# Design review: a nanobody against a Mycoplasmopsis PTS EIIA type-4 domain-containing protein

This site on the PTS EIIA type-4 domain-containing protein from Mycoplasmopsis poses a mixed chemical problem. A glycine-containing stretch at the end of a helix offers mostly backbone, while a neighbouring helix presents hydrophobic side chains, and acidic residues border both. A binder has to cover the nonpolar surface without leaving buried polar groups unpaired.

Target sequence: MKYRVLIIGHAEFPQGVRSFLEFVGGFEEGIQHFFINDEHPTNELREKLEAYFADDTPTLVFADLPGGSPHITIVDYLSTAQKKNVLVYAGLSVALMLDLTFKALIFGANDHAEMVEYCKEKFENLNRFSMQNIF

Starting nanobody: QVQLQESGGGLVQAGGSLRLSCAASGFTYRPKRTGWYRQAPGKEREFVAAILQGGRLFRADSVKGRFTISRDNAKNTVYLQMNSLKPEDTAVYYCAAAAPAGGETKRYWGQGTQVTVSS

In silico complex, binder last:
């Protein structure tokens, strides 16, 4: 099954992440973003999430800041609504987001357990950043 | 008029090799992603391999260690080197590219080239 991608966060950052992924990855569809700012508060984000998750489409969510209100809002919503086949990651590198977006939109997974394992393996591998000759 | 022209398909014995080529022309901007899909009779089209404009590579697990994707920017051509071919690799191979068009990204397809691996 394929996963759609949702980016949530603060100000213009989610739009920028979407733009980066579409530009570098060449993804023509399957990426959405929502944000909060002073004019569009957290309760508006909650309403957009409720509408977006009205169906059961498998979804990979990137949140910009761990523990920020967008991250807390989606975790609370998904737990309350008991949604299935949703993964939420916060504070990911852009390289990891690109690889996970490719898995979500292009490769797909046989089931949710495979998707979870793929994300864990990629997180471990991509976060082994080479800092050769820095120390 | 955007075109993706595939070549290099054909009949080969199991254990053999083929090199597919995808020549791109007519794009205003270079494709952001170019790659290969394949479709066997009675099956859905499946992803095989892709290369991003920046050089990052992706390959399906089923072809890792056997297939290599590469690019020659001077010729606007992407290659799929297929080694250790198996009868299960028999399919029509399609080149696909994702490229900017009119302010959005669109996917383009080649006509396909037949690869047949005999036992």
């Amino acid at each position: 099954m394929k996963y759609r991608v949702l980016i949530i966060g603060h100000a213009e950052f989610p739009q920028g992440v979407r733009s980066f992924l579409e530009f570098v990855g060449g993804f023509e569809e399957g990426i959405q973003h929502f944000f909060i700012n002073d004019e569009h508060p957290t309760n508006e984000l909650r309403e957009k999430l409720e509408a977006y998750f009205a169906d059961d489409t498998p979804t990979l969510v990137f949140a910009d800041l761990p523990g920020g209100s967008p991250h807390i809002t989606i975790v609370d919503y998904l737990s309350t609504a008991q949604k299935k086949n949703v993964l939420v990651y916060a504070g990911l590198s852009v390289a990891l987001m690109l690889d996970l977006t490719f898995k979500a939109l292009i490769f797909g997974a046989n089931d949710h357990a495979e998707m979870v394992e793929y994300c864990k393996e990629k997180f471990e591998n991509l976060n082994r950043f080479s800092m050769q000759n820095i120390f | 008029q955007v075109q993706l022209q595939e070549s290099g398909g054909g009949l080969v014995q199991a254990g053999g090799s083929l090199r597919l080529s995808c020549a791109a022309s007519g794009f205003t901007y270079r494709p952001k992603r170019t790659g290969w899909y394949r479709q066997a009779p009675g099956k859905e089209r499946e992803f095989v391999a892709a290369i991003l404009q920046g050089g990052r590579l992706f390959r399906a697990d089923s072809v890792k260690g056997r297939f290599t994707i590469s690019r020659d920017n001077a010729k606007n051509t992407v290659y799929l080197q297929m080694n250790s071919l198996k009868p299960e690799d028999t399919a029509v191979y399609y080149c696909a590219a994702a490229a900017p068009a009119g302010g959005e990204t669109k996917r383009y397809w080649g006509q396909g080239t037949q690869v047949t691996v005999s036992s």

All structures and effects on binding described here are computed, not measured. Numbering is sequential along each chain and follows no antibody scheme. Each step is compared with the baseline, the best design up to that point.

## CDR3 and CDR1 at the target's loop

Step 1 makes the substitution R107Q in CDR3, where the binder's Arg107 packs against target Glu28 and forms a salt bridge with it. Predicted affinity is essentially unchanged, and the baseline stays. Gln107 only grazes Glu28, and the binder's Arg33 loses its own salt bridge to that residue, which suggests that these charge pairs are not essential.

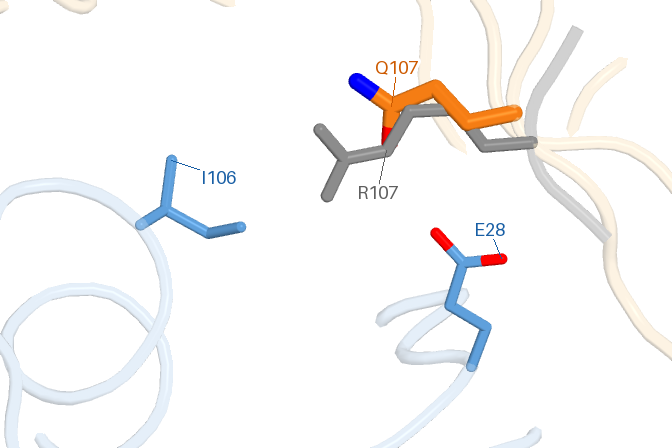
R107Q is shown near target Glu28 and Ile106, with the old side chain gray, the new one orange and target residues blue. Only one of the repeated predictions is pictured each time, with dashes for its possible hydrogen bonds; the text follows the consensus of the predictions, so the two can differ.

Step 2, R33H, replaces a CDR1 arginine that hydrogen-bonds to the backbone of target Gly25 and Gly26, pairs with Glu28 and lies against Phe102. Predicted affinity decreases, so Arg33 is retained. The variant has no reliable pose, but histidine is plausibly too short to span the same partners.

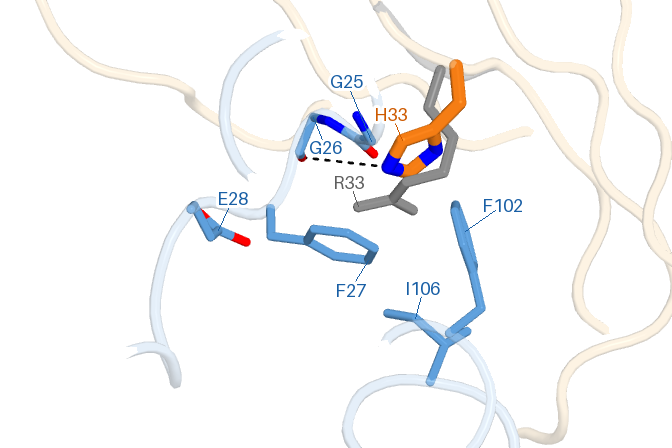
R33H is shown with target Gly25, Gly26, Glu28 and Phe102.

Step 3 tries K32R at the adjacent lysine, which rests on target Phe23 and Gly26. Predicted affinity increases, and Arg32 enters the baseline. It touches the same residues, so the contacts alone do not explain the gain; its flat guanidinium group may fit this surface better.

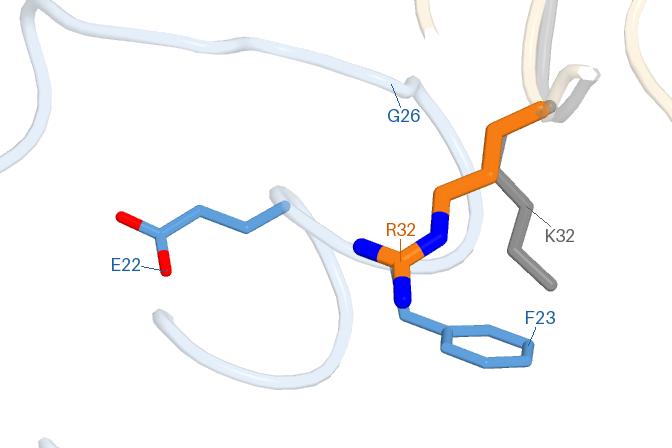
K32R is shown beside target Glu22, Phe23 and Gly26.

## The acidic residues and the aromatic surfaces beside them

Step 4 is R56G+K106F. In CDR2, Arg56 forms a salt bridge with target Asp99, while Lys106 in CDR3 hardly reaches target Glu28. Predicted affinity decreases sharply, and the pair is dropped. The variant cannot be placed with confidence. Losing the salt bridge is a reasonable explanation, although neither substitution is tested alone.

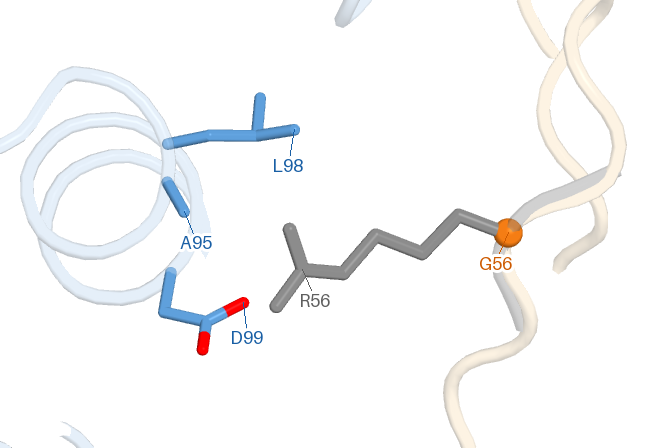
R56G is laid onto the baseline pose near target Ala95, Leu98 and Asp99.

Step 5, R56G+F58E, changes the same arginine together with CDR2's Phe58, which packs against target Asp99, Phe102 and Phe107. The result is a large decrease in predicted affinity, leaving the baseline as it is. No dependable pose emerges. Glutamate would put a negative charge near Asp99 and the target's rings just as a positive one is removed, which is probably unfavorable.

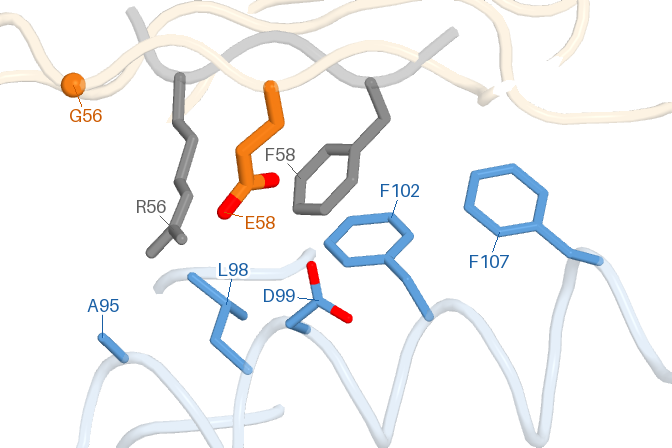
R56G+F58E is shown with target Asp99, Phe102 and Phe107.

In step 6, R32L+K106R alters the binder's contact with target Phe23 and Gly26, along with the lysine at the fringe of target Glu28. Predicted affinity decreases steeply, and neither substitution is kept. The pose is uncertain. Leucine is the likelier cause, since it removes charge and reach at a contact position, but its effect is not isolated.

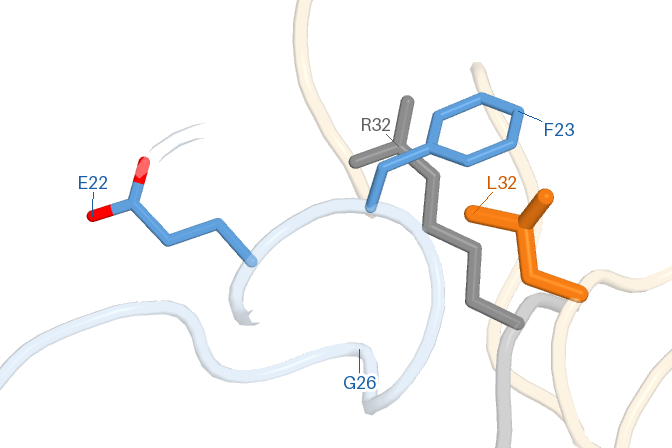
R32L is shown near target Glu22, Phe23 and Gly26.

Step 7 returns to the CDR3 arginine paired with target Glu28, this time with R107W. Predicted affinity decreases greatly, and Arg107 stays. The new contacts cannot be assigned. Because glutamine is tolerated here, the bulk or hydrophobicity of tryptophan seems a better explanation than the lost charge.

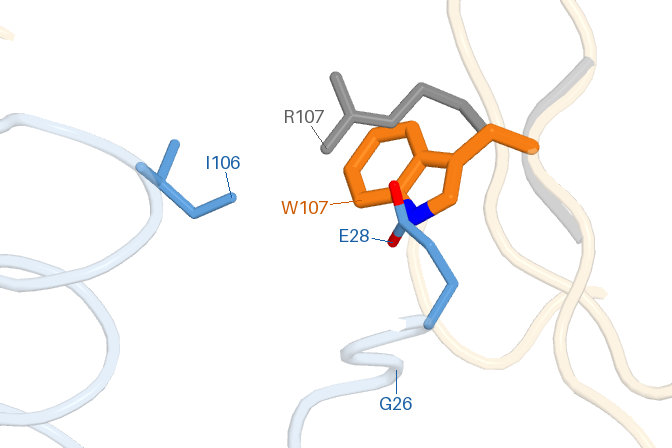
R107W is overlaid on the baseline pose beside target Gly26, Glu28 and Ile106.

## Across the helix end and the hydrophobic patch

Step 8 combines R32Y+L52V+F58L. In the baseline, Arg32 lies on target Phe23 and Gly26, CDR2's Leu52 on target Val24 and Gly25, and Phe58 on target Asp99, Phe102 and Phe107. A large decrease in predicted affinity rules the set out. There is no trustworthy pose, though smaller side chains at binder positions 52 and 58 could loosen packing on both surfaces.

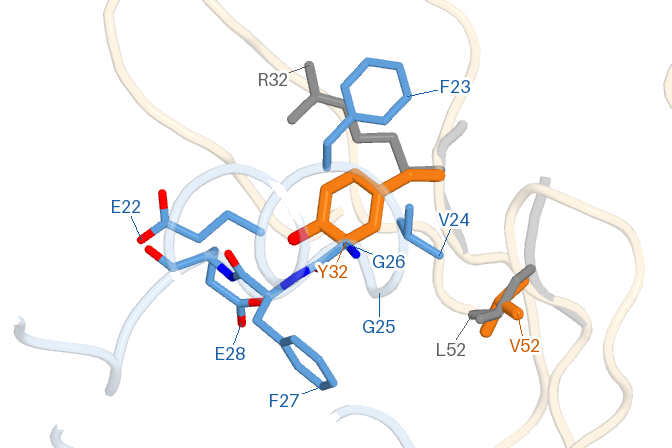
R32Y+L52V is laid onto the baseline pose along target Glu22 through Glu28.

Step 9, R32P+F58N+R59G, again replaces the binder's Arg32 and Phe58, and adds CDR2's Arg59, which only brushes target Phe107. Predicted affinity decreases strongly; the baseline holds. The binding geometry is unresolved. Proline and glycine may disturb the loops, and asparagine offers little hydrophobic surface, but these effects cannot be separated.

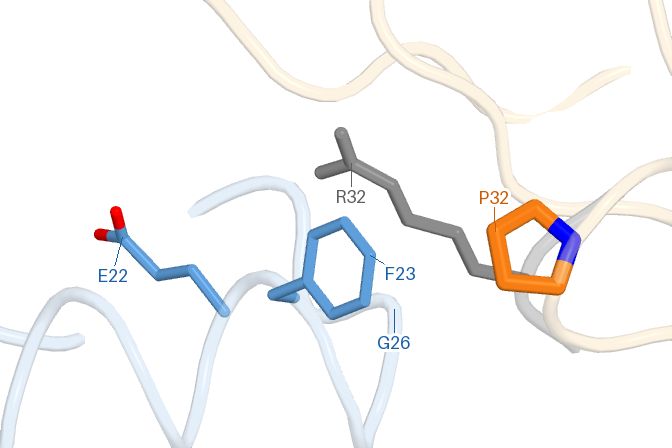
R32P is overlaid on the baseline pose near target Glu22, Phe23 and Gly26.

Step 10, F58Y+R59Y+T105I, changes the same two CDR2 residues along with CDR3's Thr105, which in the baseline touches target Phe27 and Glu28. Predicted affinity increases, and all three are carried forward. Tyr58 preserves the ring's packing and adds a hydrogen bond to target Asp99. Ile105 covers target Gly26 as well as Phe27 and Glu28, while Tyr59 remains peripheral. The binder's Arg32 also gains a hydrogen bond to the backbone of target Phe23. The added bonds and packing probably contribute, but no single substitution can take the credit.

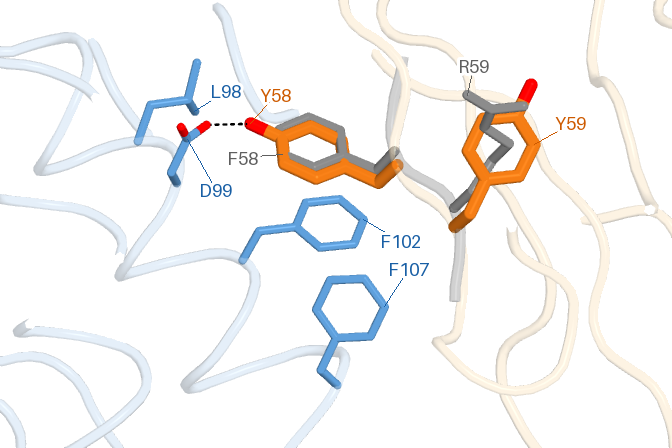
F58Y+R59Y is shown with target Leu98, Asp99, Phe102 and Phe107.

Step 11 is R33N+Y58D. The binder's Arg33 links the target's glycine backbone, Glu28 and Phe102, and Tyr58 engages target Asp99, Phe102 and Phe107. Predicted affinity decreases by a wide margin, so both residues stay. Without a confident model, the likely reading is that asparagine lacks arginine's reach, while aspartate gives up ring packing and may repel Asp99.

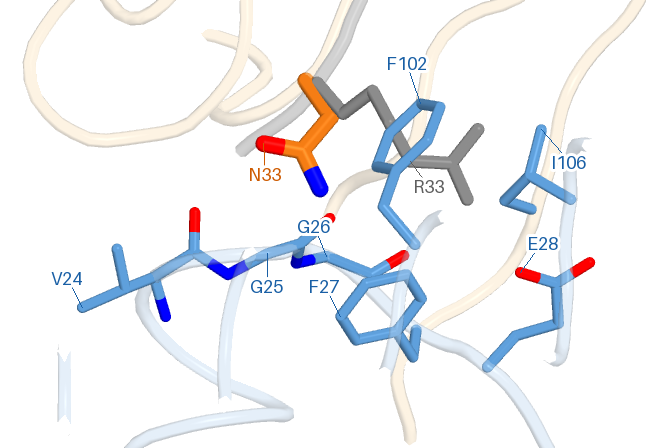
R33N is laid onto the baseline pose with target Gly25, Gly26, Glu28 and Phe102.

## CDR2 and the CDR3 edge

Step 12 introduces G54V+Y59V in CDR2. Gly54 has no consistent target contact, and Tyr59 only skims target Phe107. Predicted affinity increases, making this the baseline. Val54 now packs against target Val24, whereas Val59 is as marginal as its predecessor. The new hydrophobic contact is a plausible source of the gain, though the two substitutions are only tested together.

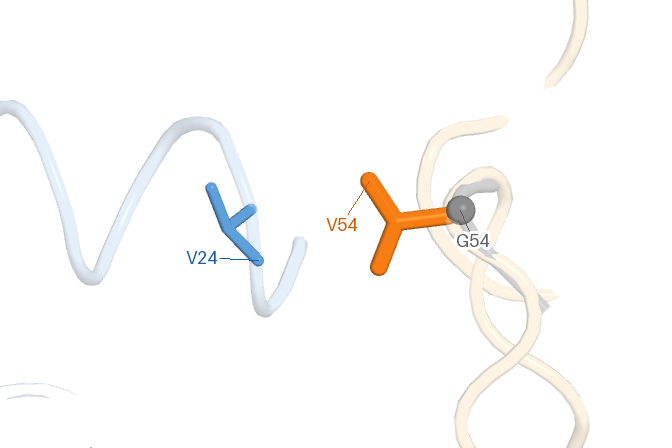
G54V is shown beside target Val24.

Step 13, Y58L+I105H, replaces the tyrosine on target Asp99, Phe102 and Phe107 and the isoleucine on target Gly26, Phe27 and Glu28. Predicted affinity decreases sharply, and the variant is set aside. Leu58 retains only Phe102, and His105 loses Phe27. Elsewhere in the binder, Arg32 loses its backbone hydrogen bond, framework Phe47 leaves target Phe102, and Leu52 trades target Gly25 for Phe102. This pattern suggests that poorer local packing shifts the wider interface.

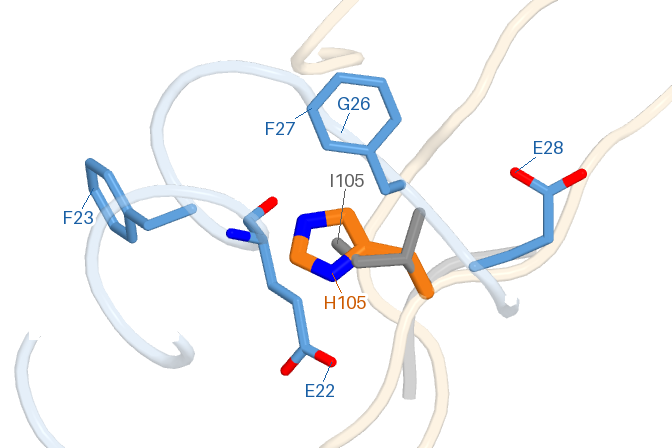
I105H is shown with target Gly26, Phe27 and Glu28.

## CDR1 along the target's backbone

Step 14 makes the single substitution R33Y at the arginine that contacts target Gly25, Gly26, Glu28 and Phe102. A large decrease in predicted affinity follows, and Arg33 is kept. Tyr33 merely rests on Gly26. The binder's Phe47 and Leu52 rearrange as in step 13, and its Arg107 exchanges packing on target Glu28 for a backbone hydrogen bond. As with histidine, a ring apparently cannot reproduce arginine's combination of length and hydrogen-bond donors.

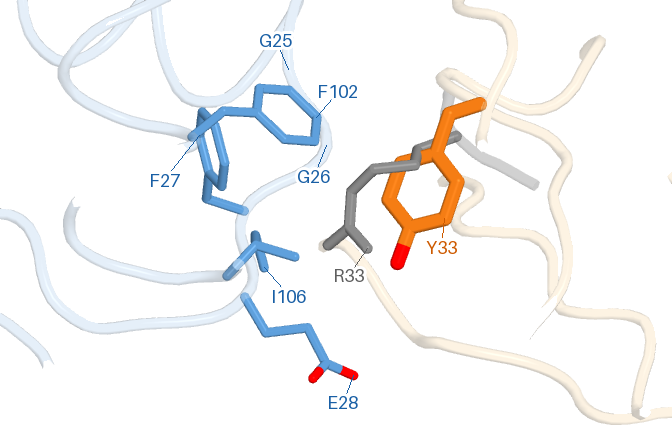
R33Y is shown with target Gly25, Gly26, Glu28 and Phe102.

Step 15 is R32T+L52V. Arg32 hydrogen-bonds to the backbone of target Phe23 and packs against Phe23 and Gly26, while Leu52 covers target Val24 and Gly25. Predicted affinity decreases steeply, and the baseline stands. Thr32 keeps both interactions with Phe23 but loses Gly26, against which the binder's Arg33 now packs. Val52 keeps Gly25 and swaps Val24 for target Phe102, which the binder's Phe47 no longer touches. The shorter side chains seem to cover the helix end less well, although their shares of the loss are unknown.

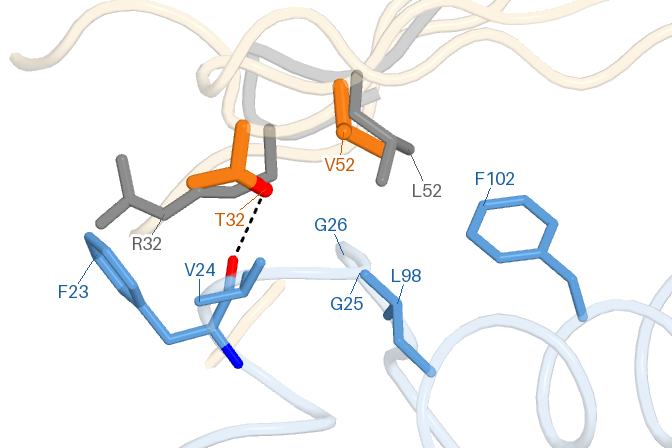
R32T+L52V is shown with target Phe23, Val24, Gly25, Gly26 and Phe102.

## The whole interface

The best design is the baseline from step 12, which carries K32R+G54V+F58Y+R59V+T105I relative to the start. Its predicted affinity is much higher than the starting nanobody's, and its interface is modelled with moderate confidence.

Final sequence: QVQLQESGGGLVQAGGSLRLSCAASGFTYRPRRTGWYRQAPGKEREFVAAILQVGRLYVADSVKGRFTISRDNAKNTVYLQMNSLKPEDTAVYYCAAAAPAGGEIKRYWGQGTQVTVSS

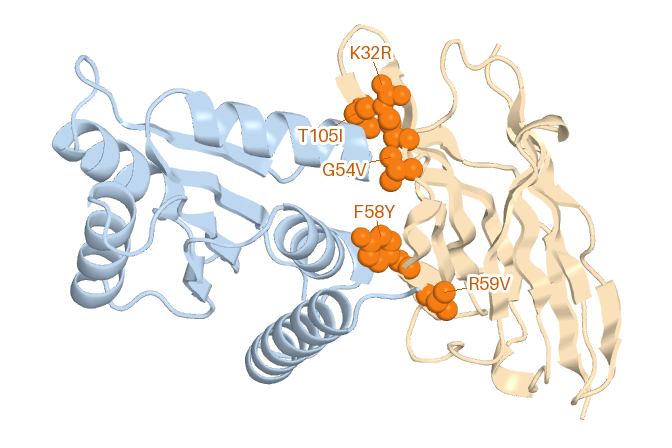
The final complex is shown with the target pale blue, the binder pale orange and the side chains that differ from the start as orange spheres.

The predictions favor long hydrogen-bond donors facing the target's exposed backbone, with arginine at binder positions 32 and 33. Over target Phe102 and Phe107 they favor an aromatic residue at binder position 58, where tyrosine can also bond to target Asp99. The binder's Arg56 and Phe47 complete that side, although the former is only varied in combination and the latter never. Hydrophobic Leu52, Val54 and Ile105 on the binder cover the target from Val24 to Glu28.

Binder position 59 appears permissive, and position 107 accepts glutamine but not tryptophan. The changes to avoid, on these predictions, are replacing Arg33 and, judging from combined substitutions, shortening binder residues 32, 52 or 56 or putting an acidic or other nonaromatic side chain at 58.